Variants of a minibinder against LSm1

The starting design was a 94-residue minibinder that lay along a strand of its target, the U6 snRNA-associated Sm-like protein LSm1 from Ecdysozoa. Nothing was assayed; every structure and every effect on binding was a model's prediction.

Target sequence: MSVLPGICTLLEEIDKKIMVELRDGRILIGYLRSIDQFANLVLHRTVERIHVDSRYGEIPLGVFIVRGDNVVLLGEFDDDKDRTTKLIRVSKEEILEAQVLEQKVKQEKEQIRIKALKERGFSYQLDTTHEDY

Starting binder sequence: GKMFAWLFGGGLVIKLKDDEGKHLTFFVNLNASPGADTKEEQAIQAAKTVIRFGEEFEFLRERIKNVSEEELIDFFRKVITSPIPNEMFEYDLN

The binder's third strand paired backbone to backbone with the target, Thr25, Phe27 and Asn29 meeting target Glu76, Leu74 and Val72. Alongside, binder Phe53, Phe57 and Phe59 covered a hydrophobic patch around target Met19, while the first two strands reached target Gly6. Each swap below was made in the binder and judged against the current lead, initially this design.

1. F27R replaced binder Phe27, which rested on target Leu10 and Leu74 and shared a backbone hydrogen bond with the latter. The model suggested that F27R left affinity lower than before. Arg27 could not be placed reliably, so its contacts were unknown. A charge probably suited these leucines poorly.

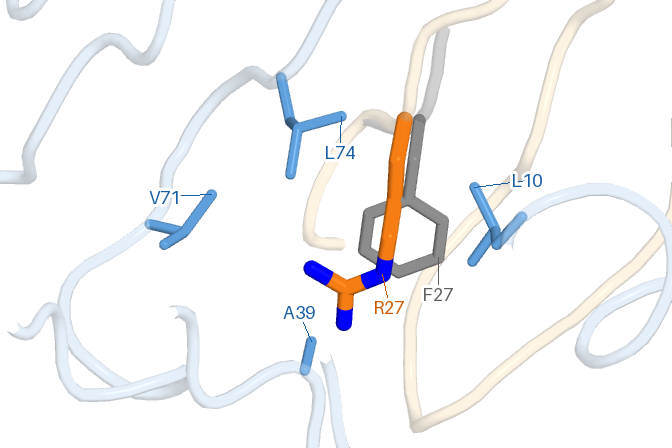
F27R beside target Leu10, Val71 and Leu74, with the old side chain in gray, the new one in orange and target residues in blue. Only one of the repeated predictions is pictured each time, with dashes for its possible hydrogen bonds; a bond that most other predictions lack is treated as absent in the text.

2. A32W changed a binder loop alanine that touched target Arg23 and Val72, its backbone hydrogen-bonded to Arg23. The mutation was predicted to compromise affinity. No dependable pose emerged for Trp32; the indole may have been too bulky for a spot where a methyl group had fitted.

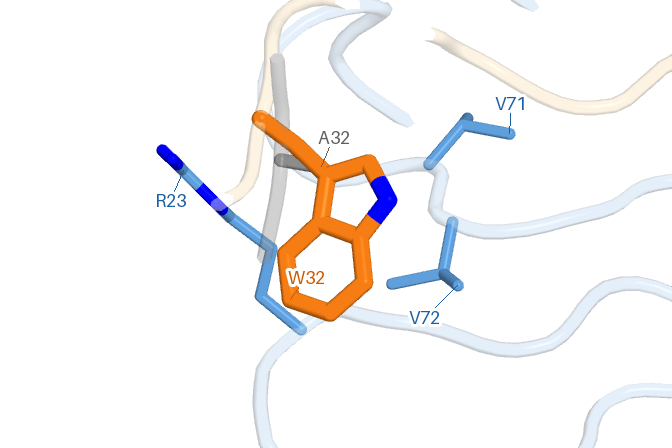
A32W with target Arg23, Val71 and Val72.

3. F8E replaced Phe8, on the binder's first strand, which leaned on target Gly6 and Ile7. The computed verdict was an improved binder, and this design became the current lead. Glu8 stayed against target Gly6, added a backbone hydrogen bond to it and also hydrogen-bonded to target Thr9. The exposed backbone and hydroxyl here seemed better served by a polar partner than by a ring.

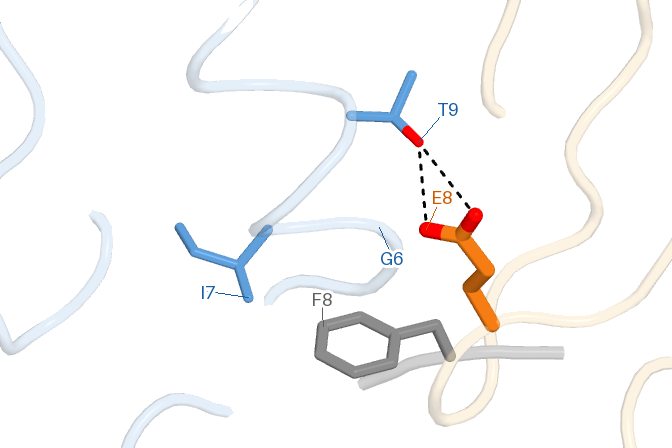
F8E with target Gly6, Ile7 and Thr9.

4. E58R reversed the charge of Glu58, in the binder's second helix, which only grazed target Thr85. The model put affinity lower than before. Arg58 brushed target Thr84 and Lys86, and repulsion from that lysine was a possible cause, though such faint contacts settled little.

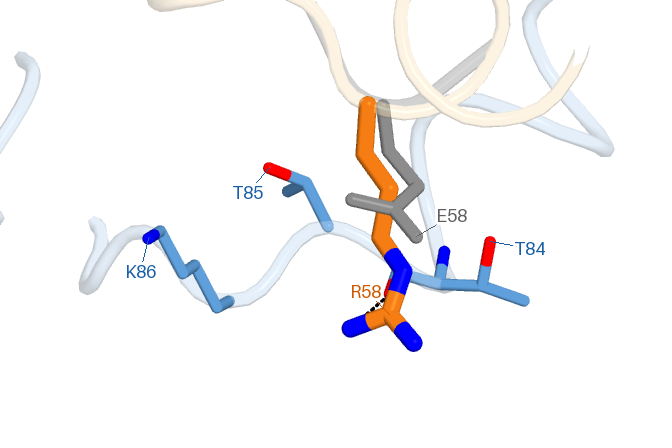
E58R with target Thr84, Thr85 and Lys86.

5. F27Y added a hydroxyl to binder Phe27, which in the current lead touched target Gly6 and paired with Leu74. The swap was predicted to spare affinity, and was not kept. Tyr27 held the backbone bond without the Gly6 contact. Unlike arginine, another aromatic residue apparently left the strand pairing secure.

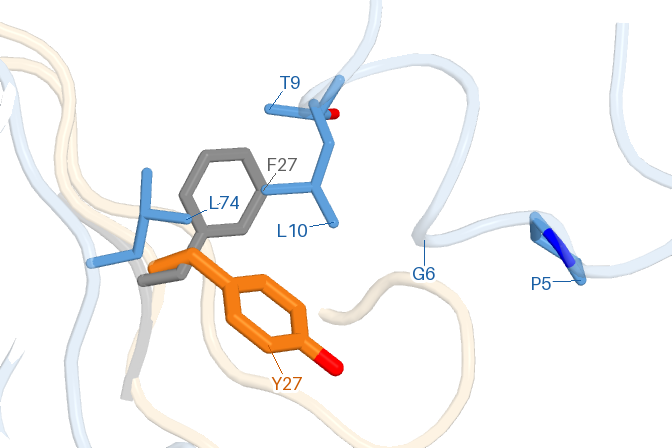
F27Y with target Gly6, Thr9, Leu10 and Leu74.

6. F59I altered Phe59, in the binder's second helix, which nestled among target Met19, Phe77, Asp78 and Lys81. This variant was entered as an impaired binder by prediction. Ile59 retained Asp78 and Lys81 but lost the hydrophobic partners, while binder Thr25 gained contact with target Glu76. The shorter, branched side chain probably could not fill the space the ring had occupied.

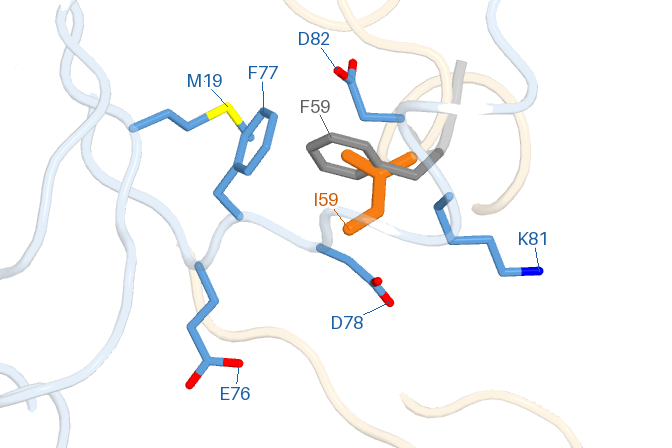
F59I with target Met19, Phe77, Asp78 and Lys81.

7. E56K reversed the charge of Glu56, in the binder's first helix, which lay against target His51. Modelled affinity was higher than before, and E56K joined F8E in the current lead. Lys56 kept His51 and also reached target Ile27. No salt bridge appeared, so the benefit may have come from lysine's longer hydrocarbon stem.

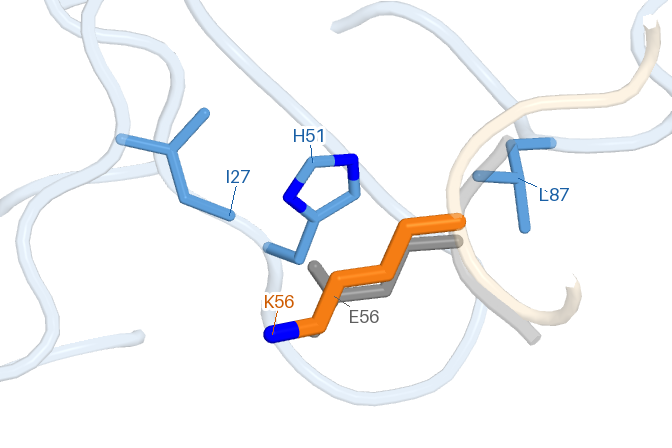
E56K with target Ile27, His51 and Leu87.

8. T49H replaced Thr49, in the same binder helix, which sat on target Leu73. The mutation compromised predicted affinity. His49 met target Val72 instead, and binder Arg61 came close to the like charge of target Lys86. Either the lost leucine contact or that repulsion could have been responsible.

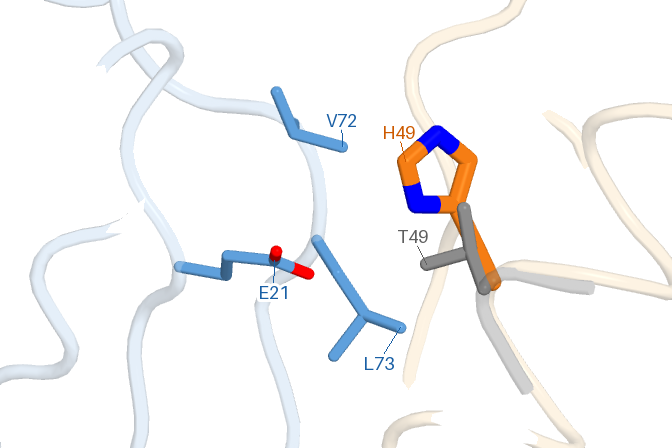
T49H with target Glu21, Val72 and Leu73.

9. N31W and F53Y came together. Binder Asn31, in a loop, hydrogen-bonded through its backbone to target Arg23, and Phe53, in the binder's first helix, covered target Met19, Glu21, Ile27 and Leu73. The predicted verdict was an impaired binder. Trp31 traded the Arg23 bond for contact with target Pro5, while Tyr53 kept the same neighbours. The lost bond or a crowded hydroxyl might have mattered, but neither swap was isolated.

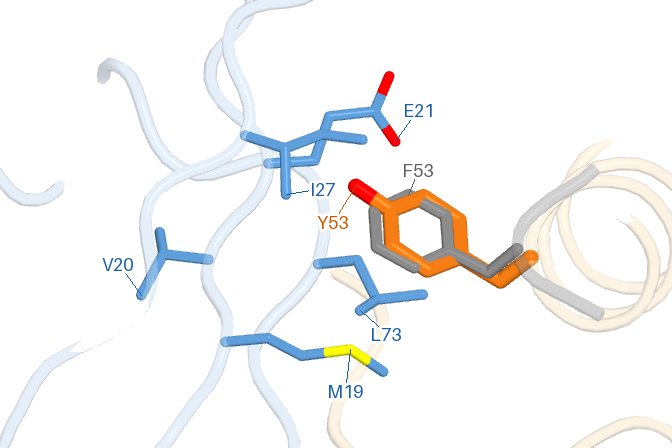
F53Y with target Met19, Glu21, Ile27 and Leu73.

10. F26L trimmed Phe26, on the binder's pairing strand, which lay over target Gly75. The model suggested that affinity stayed about where it was, and the current lead stood. Leu26 only skimmed target Met19, Leu74 and Gly75, and binder Lys22 lost its salt bridge to target Asp78. Neither the ring nor that bridge appeared essential.

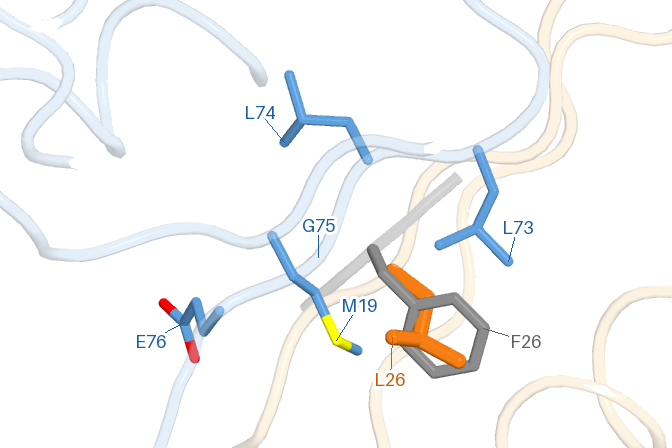
F26L with target Met19, Leu74 and Gly75.

11. R52N was combined with F53Y. Binder Arg52 formed a salt bridge with target Glu21, and the adjacent Phe53 covered target Met19, Glu21, Ile27 and Leu73. The pair was predicted to compromise affinity. Asn52 hardly reached Glu21, and Tyr53 kept only Met19 and Leu73. Losing the charge pair was a plausible cost, although tyrosine, common to this design and design 9, could also have contributed.

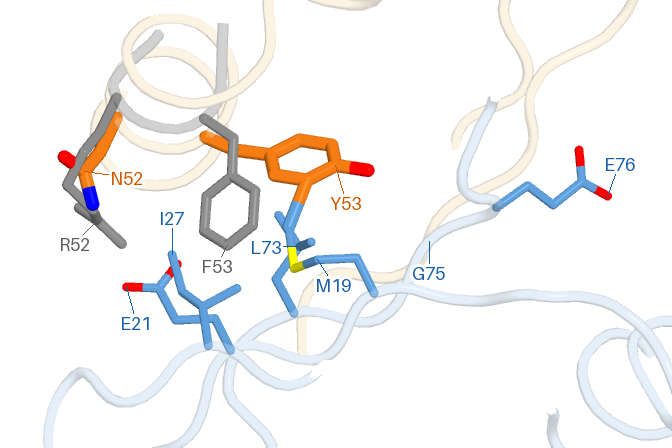
F53Y and R52N with target Met19, Glu21, Ile27 and Leu73.

12. F53A removed the ring that binder Phe53 laid across target Met19, Glu21, Ile27 and Leu73. The computed verdict was an improved binder, and F53A was carried into the current lead. Ala53 made only glancing contact with Met19 and Leu73. Binder Phe59 exchanged target Met19 for Asp82, and binder Glu62 settled against target Lys81. The contacts did not readily explain the gain; perhaps a ring here, whether phenylalanine or tyrosine, hindered the seating of the helices.

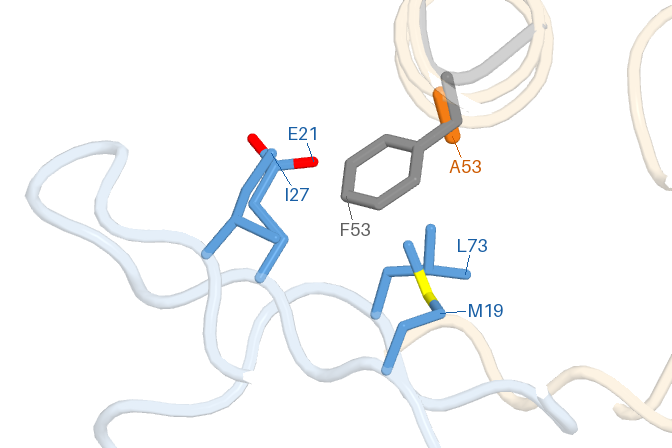
F53A with target Met19, Glu21, Ile27 and Leu73.

13. V28I lengthened Val28, on the binder's pairing strand, which scarcely met target Val72 and Leu73. Modelled affinity remained roughly where it was, so valine stayed. Ile28 pressed on Leu73, but binder Phe27, Asn29 and Phe59 lost packing against target Leu10, Val72 and Asp82, respectively. The gain and losses may have cancelled.

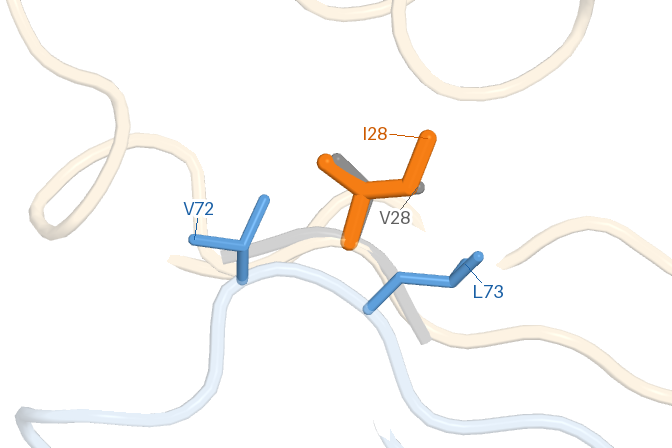
V28I with target Val72 and Leu73.

14. K56W and F59K were made together. Binder Lys56 touched target Ile27 and His51, and binder Phe59 touched target Phe77, Asp78, Lys81 and Asp82. The swaps were predicted to compromise affinity severely. Trp56 added target Met19, while Lys59 formed a salt bridge with Asp78 and kept Lys81 but left Phe77 and Asp82. Elsewhere, binder Thr25 lost a hydrogen bond to target Glu76, binder Phe57 left target Ile27, and binder Val28 replaced Phe26 against target Leu73. Loss of the Phe59 ring was a likely contributor, given F59I, but the tryptophan's share was unknown.

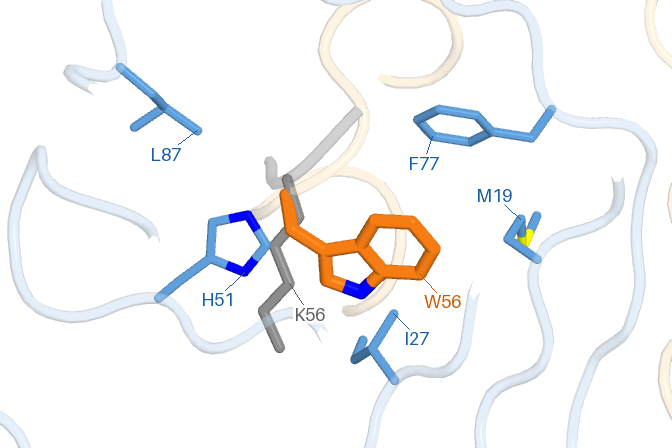
K56W with target Met19, Ile27 and His51.

15. N29F was paired with F57W. Binder Asn29 hydrogen-bonded to the backbone of target Val71 and paired with Val72, while Phe57, in a binder loop, lay among target Met19, Ile27, Ile29, Arg49 and Phe77. The variant was entered as a predicted impaired binder. Phe29 kept the strand pairing but replaced the Val71 bond with packing, and Trp57 lost Arg49. Binder Leu24, Phe59 and Glu62 also shed contacts. Either larger side chain could have disturbed the fit.

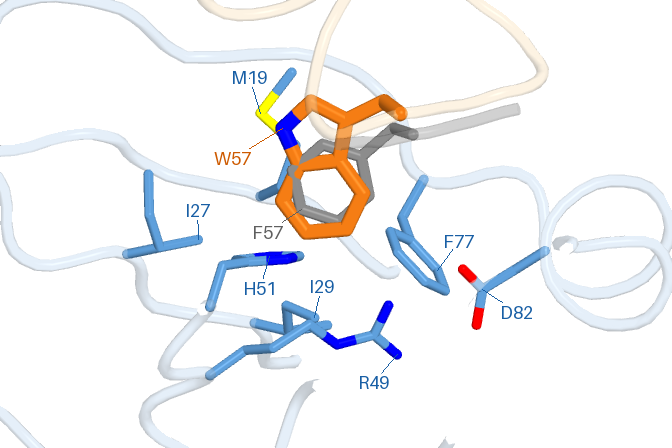
F57W with target Met19, Ile27, Ile29, Arg49 and Phe77.

16. G11V and H23T changed the binder's second and third strands. Gly11 had no lasting contact with the target, and His23 just brushed target Glu76. The model suggested that the pair left affinity higher than before, and both entered the current lead. Val11 rested on target Pro5 and Thr23 remained marginal, while binder Phe26 and Phe59 let go of target Leu73 and Asp82, respectively. The new hydrophobic contact may have helped, as may the liking of valine and threonine for strands, but credit could not be divided.

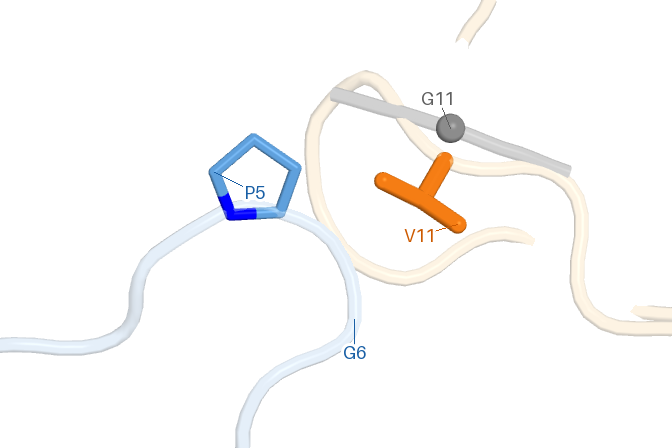
G11V with target Pro5 and Gly6.

17. P34K replaced a binder loop proline that had no consistent partner on the target. The mutation spared predicted affinity and was not carried forward. Lys34 hydrogen-bonded to target Thr129, near the end of the chain, where a probably mobile, solvent-exposed bond would be worth little.

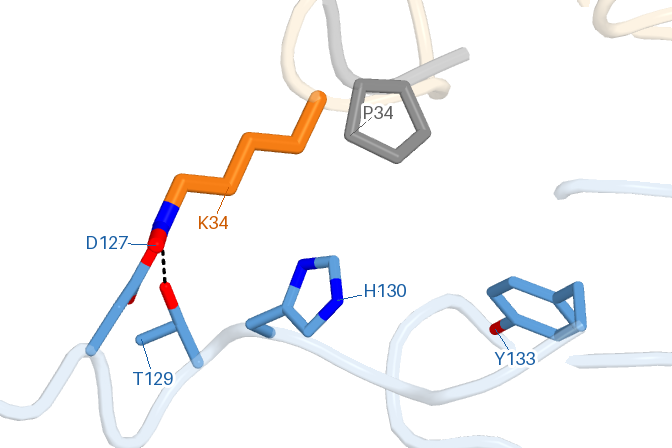
P34K with target Asp127, Thr129, His130 and Tyr133.

Design 16 ranked highest overall, carrying F8E, G11V, H23T, F53A and E56K. It was predicted to bind far better than the starting design, and its interface was modelled with confidence.

Final binder sequence: GKMFAWLEGGVLVIKLKDDEGKTLTFFVNLNASPGADTKEEQAIQAAKTVIRAGEKFEFLRERIKNVSEEELIDFFRKVITSPIPNEMFEYDLN

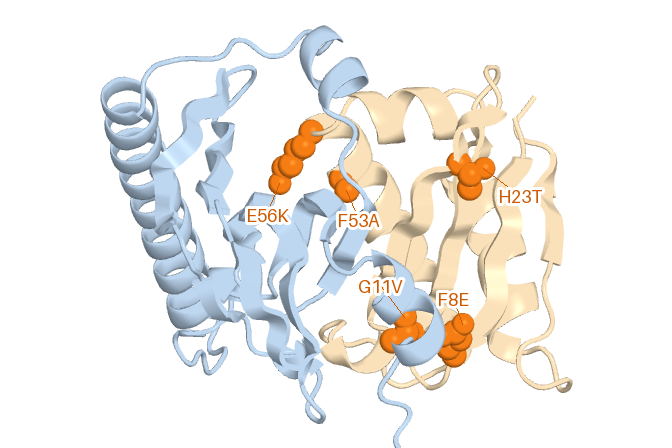
The whole final complex, with the target in pale blue, the binder in pale orange and side chains that differ from the start as orange spheres.

The predictions favored a binder that paired its strand, through Thr25, Phe27 and Asn29, with target Val72 to Glu76. Binder position 27 suited an aromatic residue, phenylalanine or tyrosine, while positions 26 and 28 tolerated modest hydrophobic swaps. The other anchor was hydrophobic: binder Phe57 on target Met19, Ile27, Ile29 and Phe77, and binder Phe59 against that same Phe77. Around these, the predictions favored a small side chain at binder position 53 and lysine at 56, with Ala32 and Thr49 left compact. Near the target's N-terminus, they favored a hydrogen-bonding glutamate at binder position 8, plus Val11 and Thr23 taken as a pair. Keeping binder Asn29, Phe57 and the Arg52 bridge to target Glu21 was supported only by combined swaps.

The predictions disfavored arginine at binder positions 27 and 58, tryptophan at 32, histidine at 49, both combinations containing Tyr53, and both designs lacking the Phe59 ring. Added contact alone was a poor guide, since a new peripheral hydrogen bond left predicted affinity about level, while removing a well-packed ring raised it.